Side-chain substitutions in a minibinder for a Streptomyces SH3b domain-containing protein

The target was an SH3b domain-containing protein from Streptomyces, or possibly one domain of it: MSFRRRAGTGLFAVLMAFAVTPTLVTPAEAAVHDCRVSGDRAVCAYVTGIDAGSWLNMRTGPGYGYADVPYGRLNNGAEVGLKCWSTGDGAADNPHSRYWMYIDTGVRAGWVNDWYLDTGDPAVWQQRIPHC

The starting design was a minibinder of 94 residues: SKKKVEELVAILKEGDKEKLEAFFKSLSKEQLKELITDFLKALEKGELKPNFKLSNEQKEDNLQKVALAAKRAGASSAQIEFYFIQAAKLFLPQ

Predicted structure:
Amino acid sequence: MSFRRRAGTGLFAVLMAFAVTPTLVTPAEAAVHDCRVSGDRAVCAYVTGIDAGSWLNMRTGPGYGYADVPYGRLNNGAEVGLKCWSTGDGAADNPHSRYWMYIDTGVRAGWVNDWYLDTGDPAVWQQRIPHC
Amino acid sequence: SKKKVEELVAILKEGDKEKLEAFFKSLSKEQLKELITDFLKALEKGELKPNFKLSNEQKEDNLQKVALAAKRAGASSAQIEFYFIQAAKLFLPQ
Repeated sequence: MSFRRRAGTGLFAVLMAFAVTPTLVTPAEAAVHDCRVSGDRAVCAYVTGIDAGSWLNMRTGPGYGYADVPYGRLNNGAEVGLKCWSTGDGAADNPHSRYWMYIDTGVRAGWVNDWYLDTGDPAVWQQRIPHC
Repeated sequence: SKKKVEELVAILKEGDKEKLEAFFKSLSKEQLKELITDFLKALEKGELKPNFKLSNEQKEDNLQKVALAAKRAGASSAQIEFYFIQAAKLFLPQ
């Protein structure tokens, strides 16, 4: 997003066009995106960072002490709606990531650590996703 | 229709999540409802054979994507729960 905030000005913008070639963002930056969940408009993210042979378990609360949601396993690339956020346990492989999302897959709902979602900067997604 | 159920099963056996999603997206809501109805009947009658040679990730993706298609087709919460219970036996044996 920072690239798009820089707007050129009149004649300087024309000259900067030769010095500032269009920057292609070849890998998608982590950020929430607009989506639909069960036909309703929502804000979504994709599951990321799950090791091969593993899955992300949705939980009944924002921590690893809460039970798994039945049939709530998610693979990389699963698109999920983001309902609200809270704080809880640090992620298993990043104890400093303490934000948890209450998510909706369309058929199940539950909590996952934000570390495993491509939501990006908390200061950005918090503008769209309410605190629970 | 039985032909669409067979087509779905063939795609599930491949484990190609993008092909599965594209297949569902190619169907109208009415076509999807008919397919899901026939699929759930076949599942209830035990007519679907398990034993796909897929990774656990592929099996889980299949399980969740068919559930989403059923929800889109208007399946009730009870039908979704029935689906999960029975289909887990096919995709996630044990």

The site lay in the target's loops. From helix 4 of the binder, Glu57, Glu60 and Gln64 met target Asn75, Arg73 and Tyr71, respectively, while Ala67, Leu68 and Lys71 gathered around target Val107. From helix 5, Glu81 formed a salt bridge with target Arg108, and Phe84 rested against target Tyr71 and Arg108. All structures and binding effects described here were computed rather than measured, and may be mistaken. Each mutant was made from the best design so far, the incumbent, and compared with it.

The first mutant had proline in place of Asn56, a helix 4 residue that only grazed target Trp55. Predicted affinity turned out far lower, and the starting design stayed. The mutant could not be placed reliably on the target, and so faint an original contact did not explain the loss.

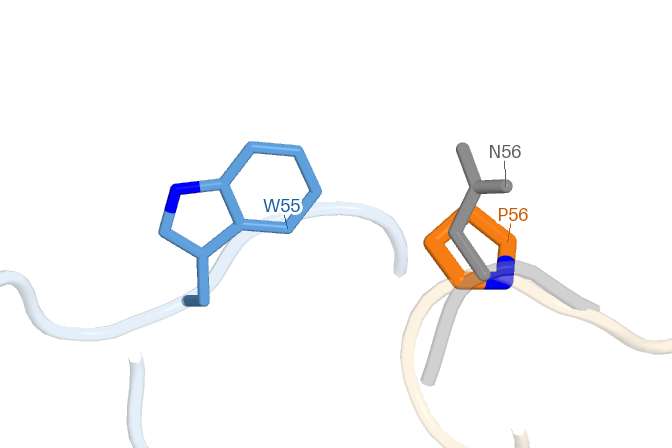
Proline in place of Asn56 near target Trp55, with the old side chain gray, the new one orange and target residues blue. Throughout, dashed lines are the polar contacts of just the one model drawn; the discussion ignores those that don't recur across predictions.

The second mutant combined glutamine in place of Glu60, which lay against target Arg73, with glutamate in place of Gln64, which hydrogen-bonded to the backbone of target Tyr71. The computed verdict was a loss. No dependable arrangement emerged. Glutamate cannot donate a hydrogen bond as glutamine does, which may have mattered, but the two substitutions were not separated.

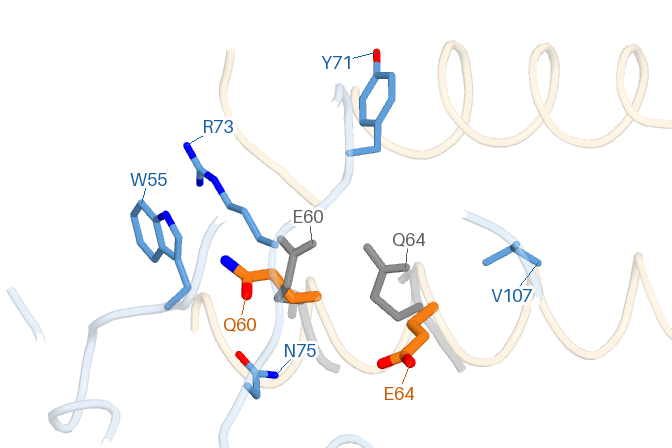
Glutamine in place of Glu60 and glutamate in place of Gln64, with target Trp55, Tyr71, Arg73, Asn75 and Val107.

Glutamate in place of Ile85 altered a helix 5 residue that brushed target Tyr71. This mutant showed poorer predicted binding. Its position was uncertain, though a charge may have been unwelcome beside the aromatic ring.

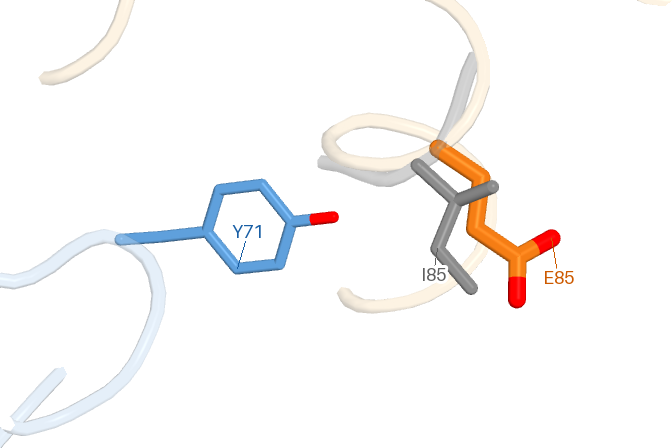
Glutamate in place of Ile85, near target Tyr71.

Next came asparagine in place of Glu60, the residue lying against target Arg73. The prediction was that this substitution, if made, would greatly improve binding, and the mutant became the incumbent. Asn60 touched target Arg73 and Asn75, hydrogen-bonding to the backbone of the former as well as to the latter, and binder Asp61 gained its own bond to Asn75. The short amide, able both to donate and to accept hydrogen bonds, probably matched this loop better than the longer carboxylate.

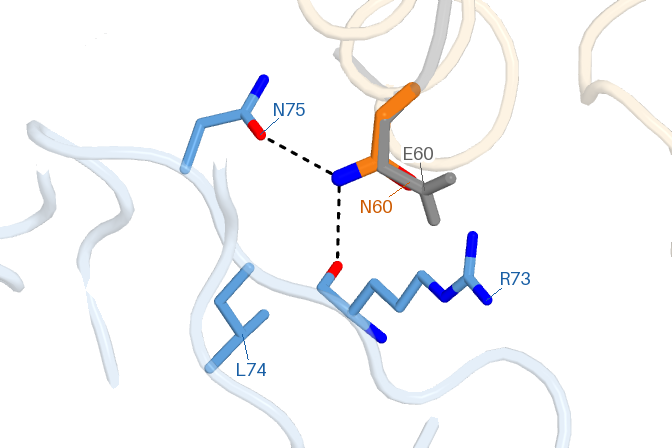
Asparagine in place of Glu60, with target Arg73, Leu74 and Asn75.

Tyrosine in place of that Asn60 was then paired with tyrosine in place of Phe84, which contacted target Tyr71, Val107 and Arg108. Of the two designs, the incumbent was by far the better predicted binder. The mutant had no well-defined placement. Loss of the amide's bonds was a plausible cause, although the added hydroxyl at position 84 could also have contributed.

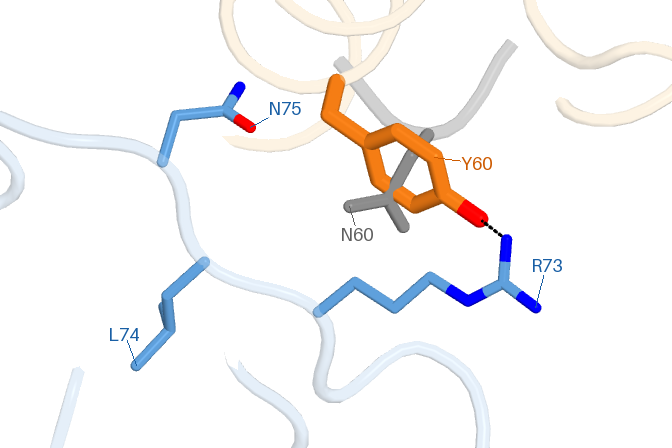
Tyrosine in place of Asn60, with target Arg73, Leu74 and Asn75.

Glutamate in place of Ile85, still at the fringe of target Tyr71, was tried again with Asn60 present. Modelled affinity came out lower. Glu85 kept the marginal contact, but binder Ala88 no longer met target Tyr71, and binder Lys71 lost a hydrogen bond to the backbone of target Gly106. The cost therefore seemed to be indirect.

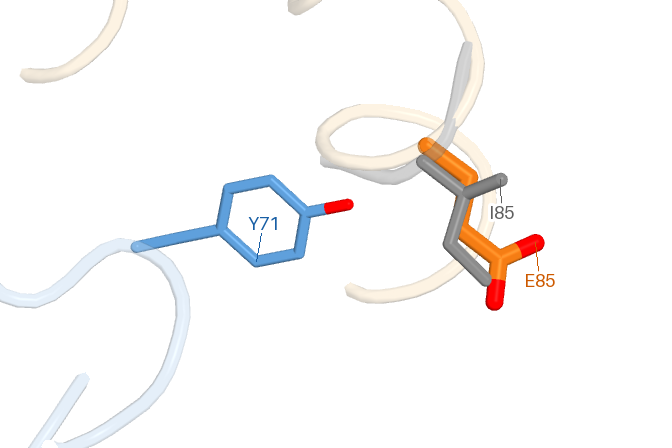
Glutamate in place of Ile85, beside target Tyr71.

Another mutant carried histidine in place of Asn60, the partner of target Arg73 and Asn75, and proline in place of Ala67, which sat against target Val107. The predicted verdict was a heavy loss. No trustworthy complex was obtained. Proline within a helix interrupts backbone hydrogen bonding, and histidine is bulkier than asparagine, so either could have been responsible.

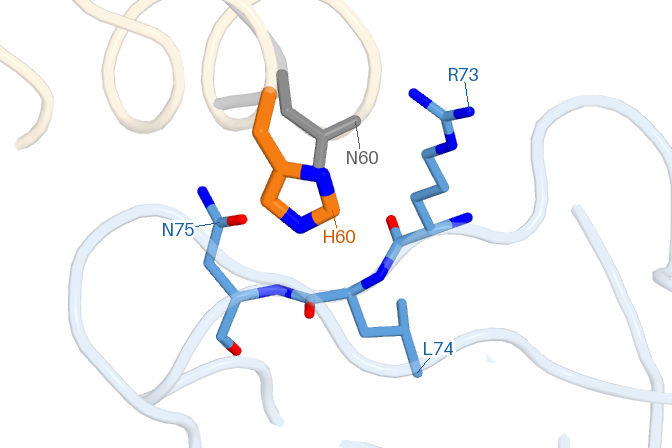
Histidine in place of Asn60, with target Arg73, Leu74 and Asn75.

Leucine in place of Ala67 was combined with alanine in place of Lys71. Both original residues touched target Val107, and the lysine also bonded to the backbone of target Gly106. The mutant showed much poorer computed binding. Its placement was unresolved; leucine may have crowded the valine, or alanine may have been too short to reach it.

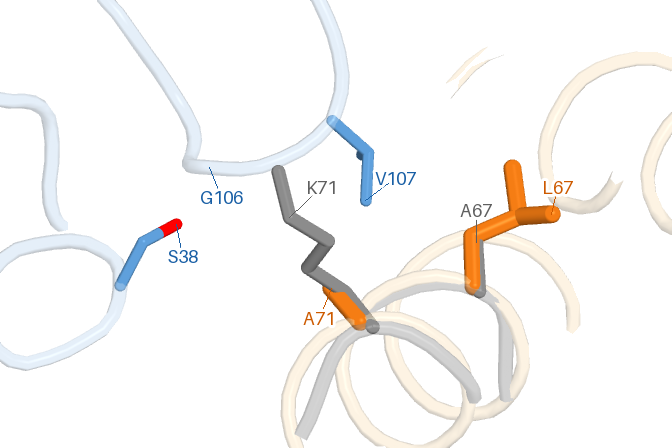
Leucine in place of Ala67 and alanine in place of Lys71, with target Ser38, Gly106 and Val107.

Valine in place of Ile80 shortened a helix 5 side chain that also leaned on target Val107. Were this substitution made, binding would be expected to suffer severely. Val80 kept no consistent contact with the target, suggesting that isoleucine's one extra carbon was needed to complete the hydrophobic packing.

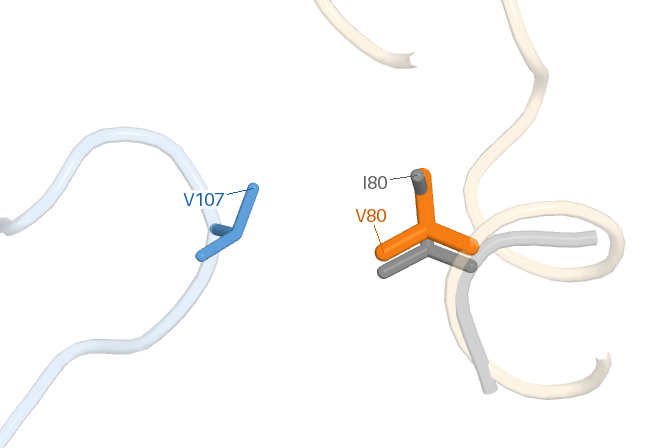
Valine in place of Ile80, with target Val107.

Proline in place of Asn56 was next joined by phenylalanine in place of Leu92, a loop residue. Neither original side chain had a persistent target contact in the incumbent. Of the two designs, the mutant was the better predicted binder, and both substitutions were carried forward. Pro56, Phe92 and Asn60 all now lay against target Trp55. Asn60 gave up its packing against target Asn75 while keeping the hydrogen bond, and binder Lys71 lost its bond to target Gly106.

Proline and phenylalanine rings both suit the broad face of a tryptophan, which probably explained the gain. Proline alone had fared badly, but in a design lacking Asn60, and phenylalanine was never tried alone, so neither could take sole credit.

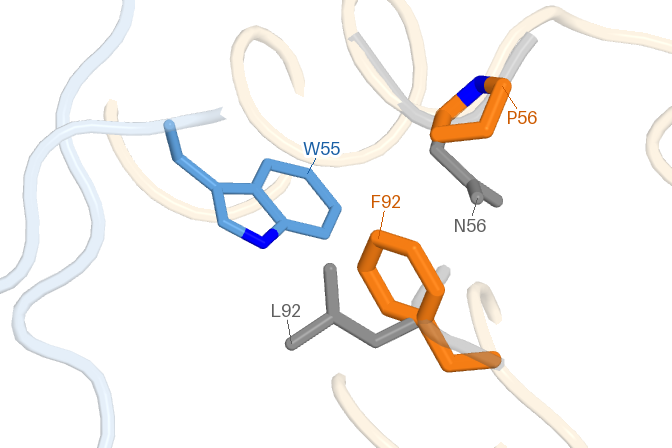
Proline in place of Asn56 and phenylalanine in place of Leu92, with target Trp55.

Tryptophan in place of Lys71 changed a side chain that still rested on target Val107. Predicted affinity proved far lower. The binder adopted a different pose, with Trp71 against target Pro62, Tyr66 and Trp111. The large ring may have fitted poorly at the original site, and its new contacts evidently did not compensate.

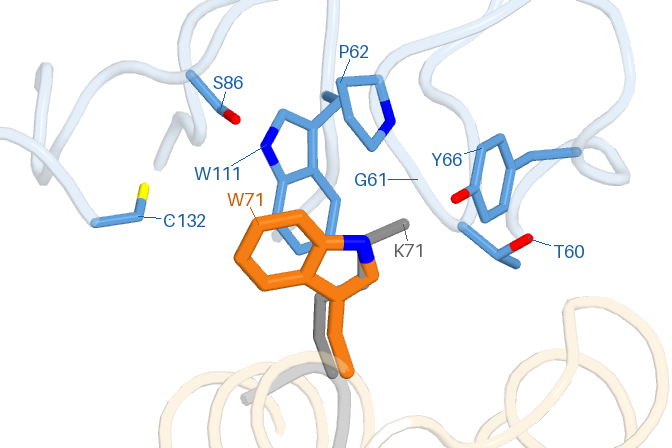
Tryptophan in place of Lys71, with target residues including Pro62, Tyr66 and Trp111.

Tyrosine in place of Asn60 was then tested alone, at a position now touching target Trp55 and bonding to Arg73 and Asn75. The computed verdict was a large loss. No reliable pose was found. The ring was probably too large for the space and unable to reproduce the amide's hydrogen bonds.

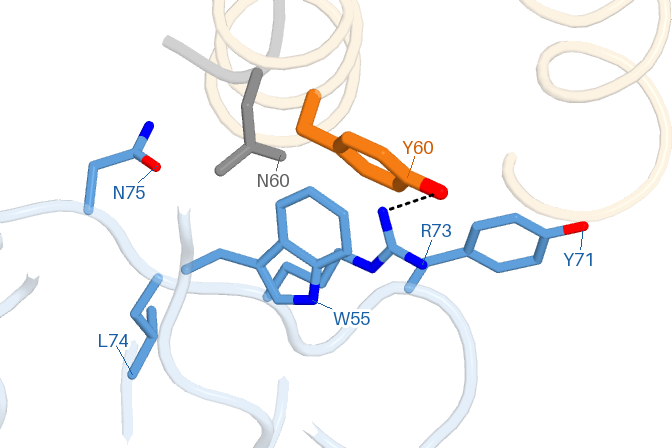
Tyrosine in place of Asn60, with target Trp55, Tyr71, Arg73, Leu74 and Asn75.

Phenylalanine in place of Ile85 revisited the glancing contact with target Tyr71. The mutant showed essentially unchanged predicted binding, and the incumbent stayed. Phe85 likewise only skimmed the tyrosine. Taken with the glutamate mutants, this suggested that nonpolar character mattered more here than exact shape.

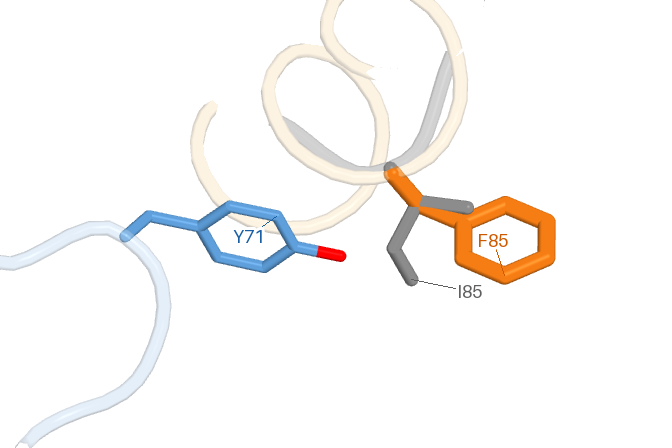
Phenylalanine in place of Ile85, near target Tyr71.

Serine in place of Asn60, which bonded to target Arg73 and Asn75, was accompanied by glutamine in place of Glu81, the salt-bridge partner of target Arg108. If both were made, binding would be badly compromised, according to the prediction. The mutant's position could not be established. Serine has less reach than asparagine and glutamine lacks a charge, but their shares of the loss were unknown.

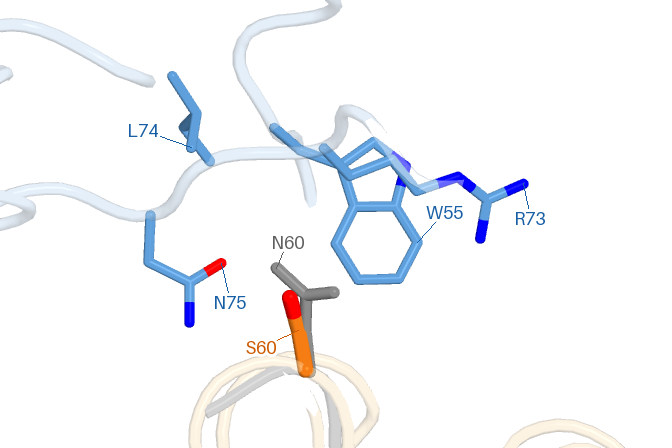
Serine in place of Asn60, with target Trp55, Arg73, Leu74 and Asn75.

Glutamine in place of Lys71 again altered a neighbor of target Val107. Between incumbent and mutant, the prediction strongly favored the incumbent. The mutant sat differently, with Gln71 against target Pro27, Ala28 and Ala30 and hydrogen-bonded to the Ala28 backbone. Lysine's long, slender chain, its positive charge, or both may have helped maintain the original pose.

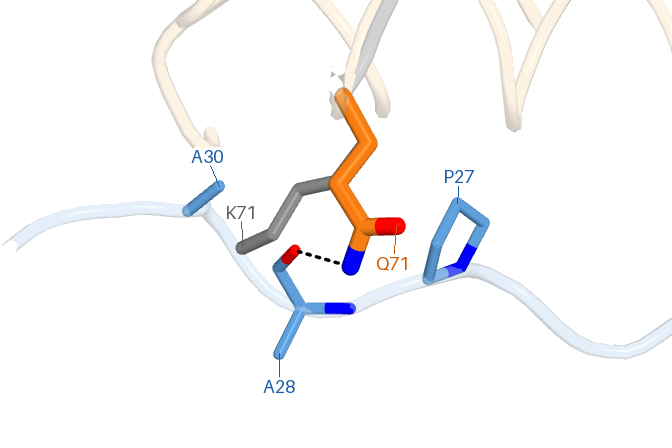
Glutamine in place of Lys71, with target Pro27, Ala28 and Ala30.

Tryptophan in place of Ala67 put a double ring where a methyl group had met target Val107. Computed affinity turned out far lower. No convincing complex resulted. The helix probably approached the valine too closely to admit a large side chain, consistent with the earlier mutant containing Leu67.

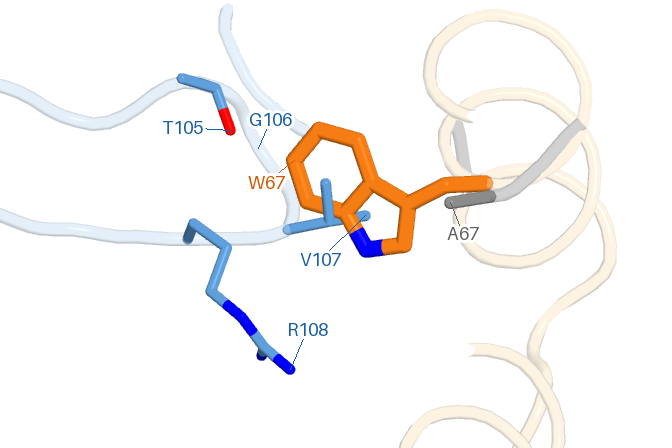
Tryptophan in place of Ala67, with target Thr105, Gly106, Val107 and Arg108.

Glutamate in place of Asp61 lengthened a side chain that hydrogen-bonded to target Asn75. The predicted verdict was a gain, and the mutant became the incumbent. Glu61 bonded to the same partner, so the contacts alone did not explain the improvement. Its extra reach or glutamate's greater preference for helices may have helped.

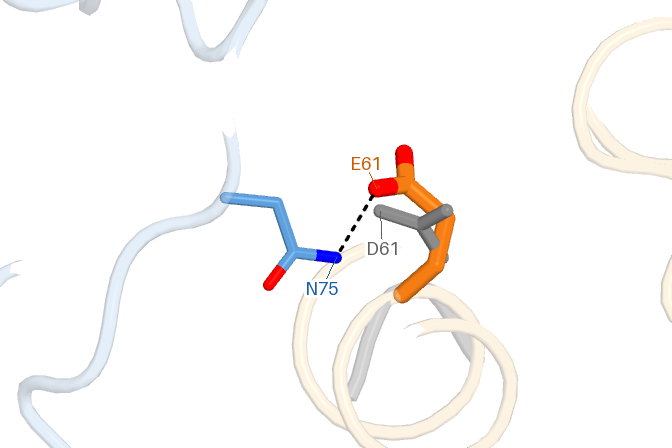
Glutamate in place of Asp61, with target Asn75.

The best design overall, predicted to bind far better than the start, carried Pro56, Asn60, Glu61 and Phe92: SKKKVEELVAILKEGDKEKLEAFFKSLSKEQLKELITDFLKALEKGELKPNFKLSPEQKNENLQKVALAAKRAGASSAQIEFYFIQAAKLFFPQ

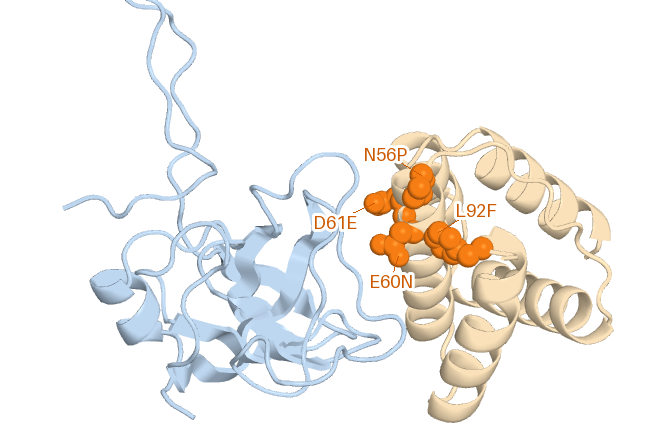
The whole final complex, with the target pale blue, the binder pale orange and the side chains that differ from the start as orange spheres.

Along the target loop from Tyr71 to Asn75, the predictions favored polar binder side chains of well-matched length. Asparagine at position 60 bonded to the Arg73 backbone and to Asn75, glutamate at 61 and the backbone at 57 also engaged Asn75, and glutamine at 64 bonded to the backbone of Tyr71 and Arg73. At target Trp55, they favored the rings of binder Pro56 and Phe92 as a pair.

Around target Val107, the favored binder supplied close nonpolar packing from a small Ala67, Leu68, the long chain of Lys71, Ile80 and Phe84. Binder Phe84 and Ala88 covered target Tyr71, and an acidic residue at 81 paired with target Arg108. The predictions argued against bulky rings at binder positions 60 and 67, shortening Ile80, replacing Lys71, and placing a negative charge at 85, where isoleucine and phenylalanine served about equally well.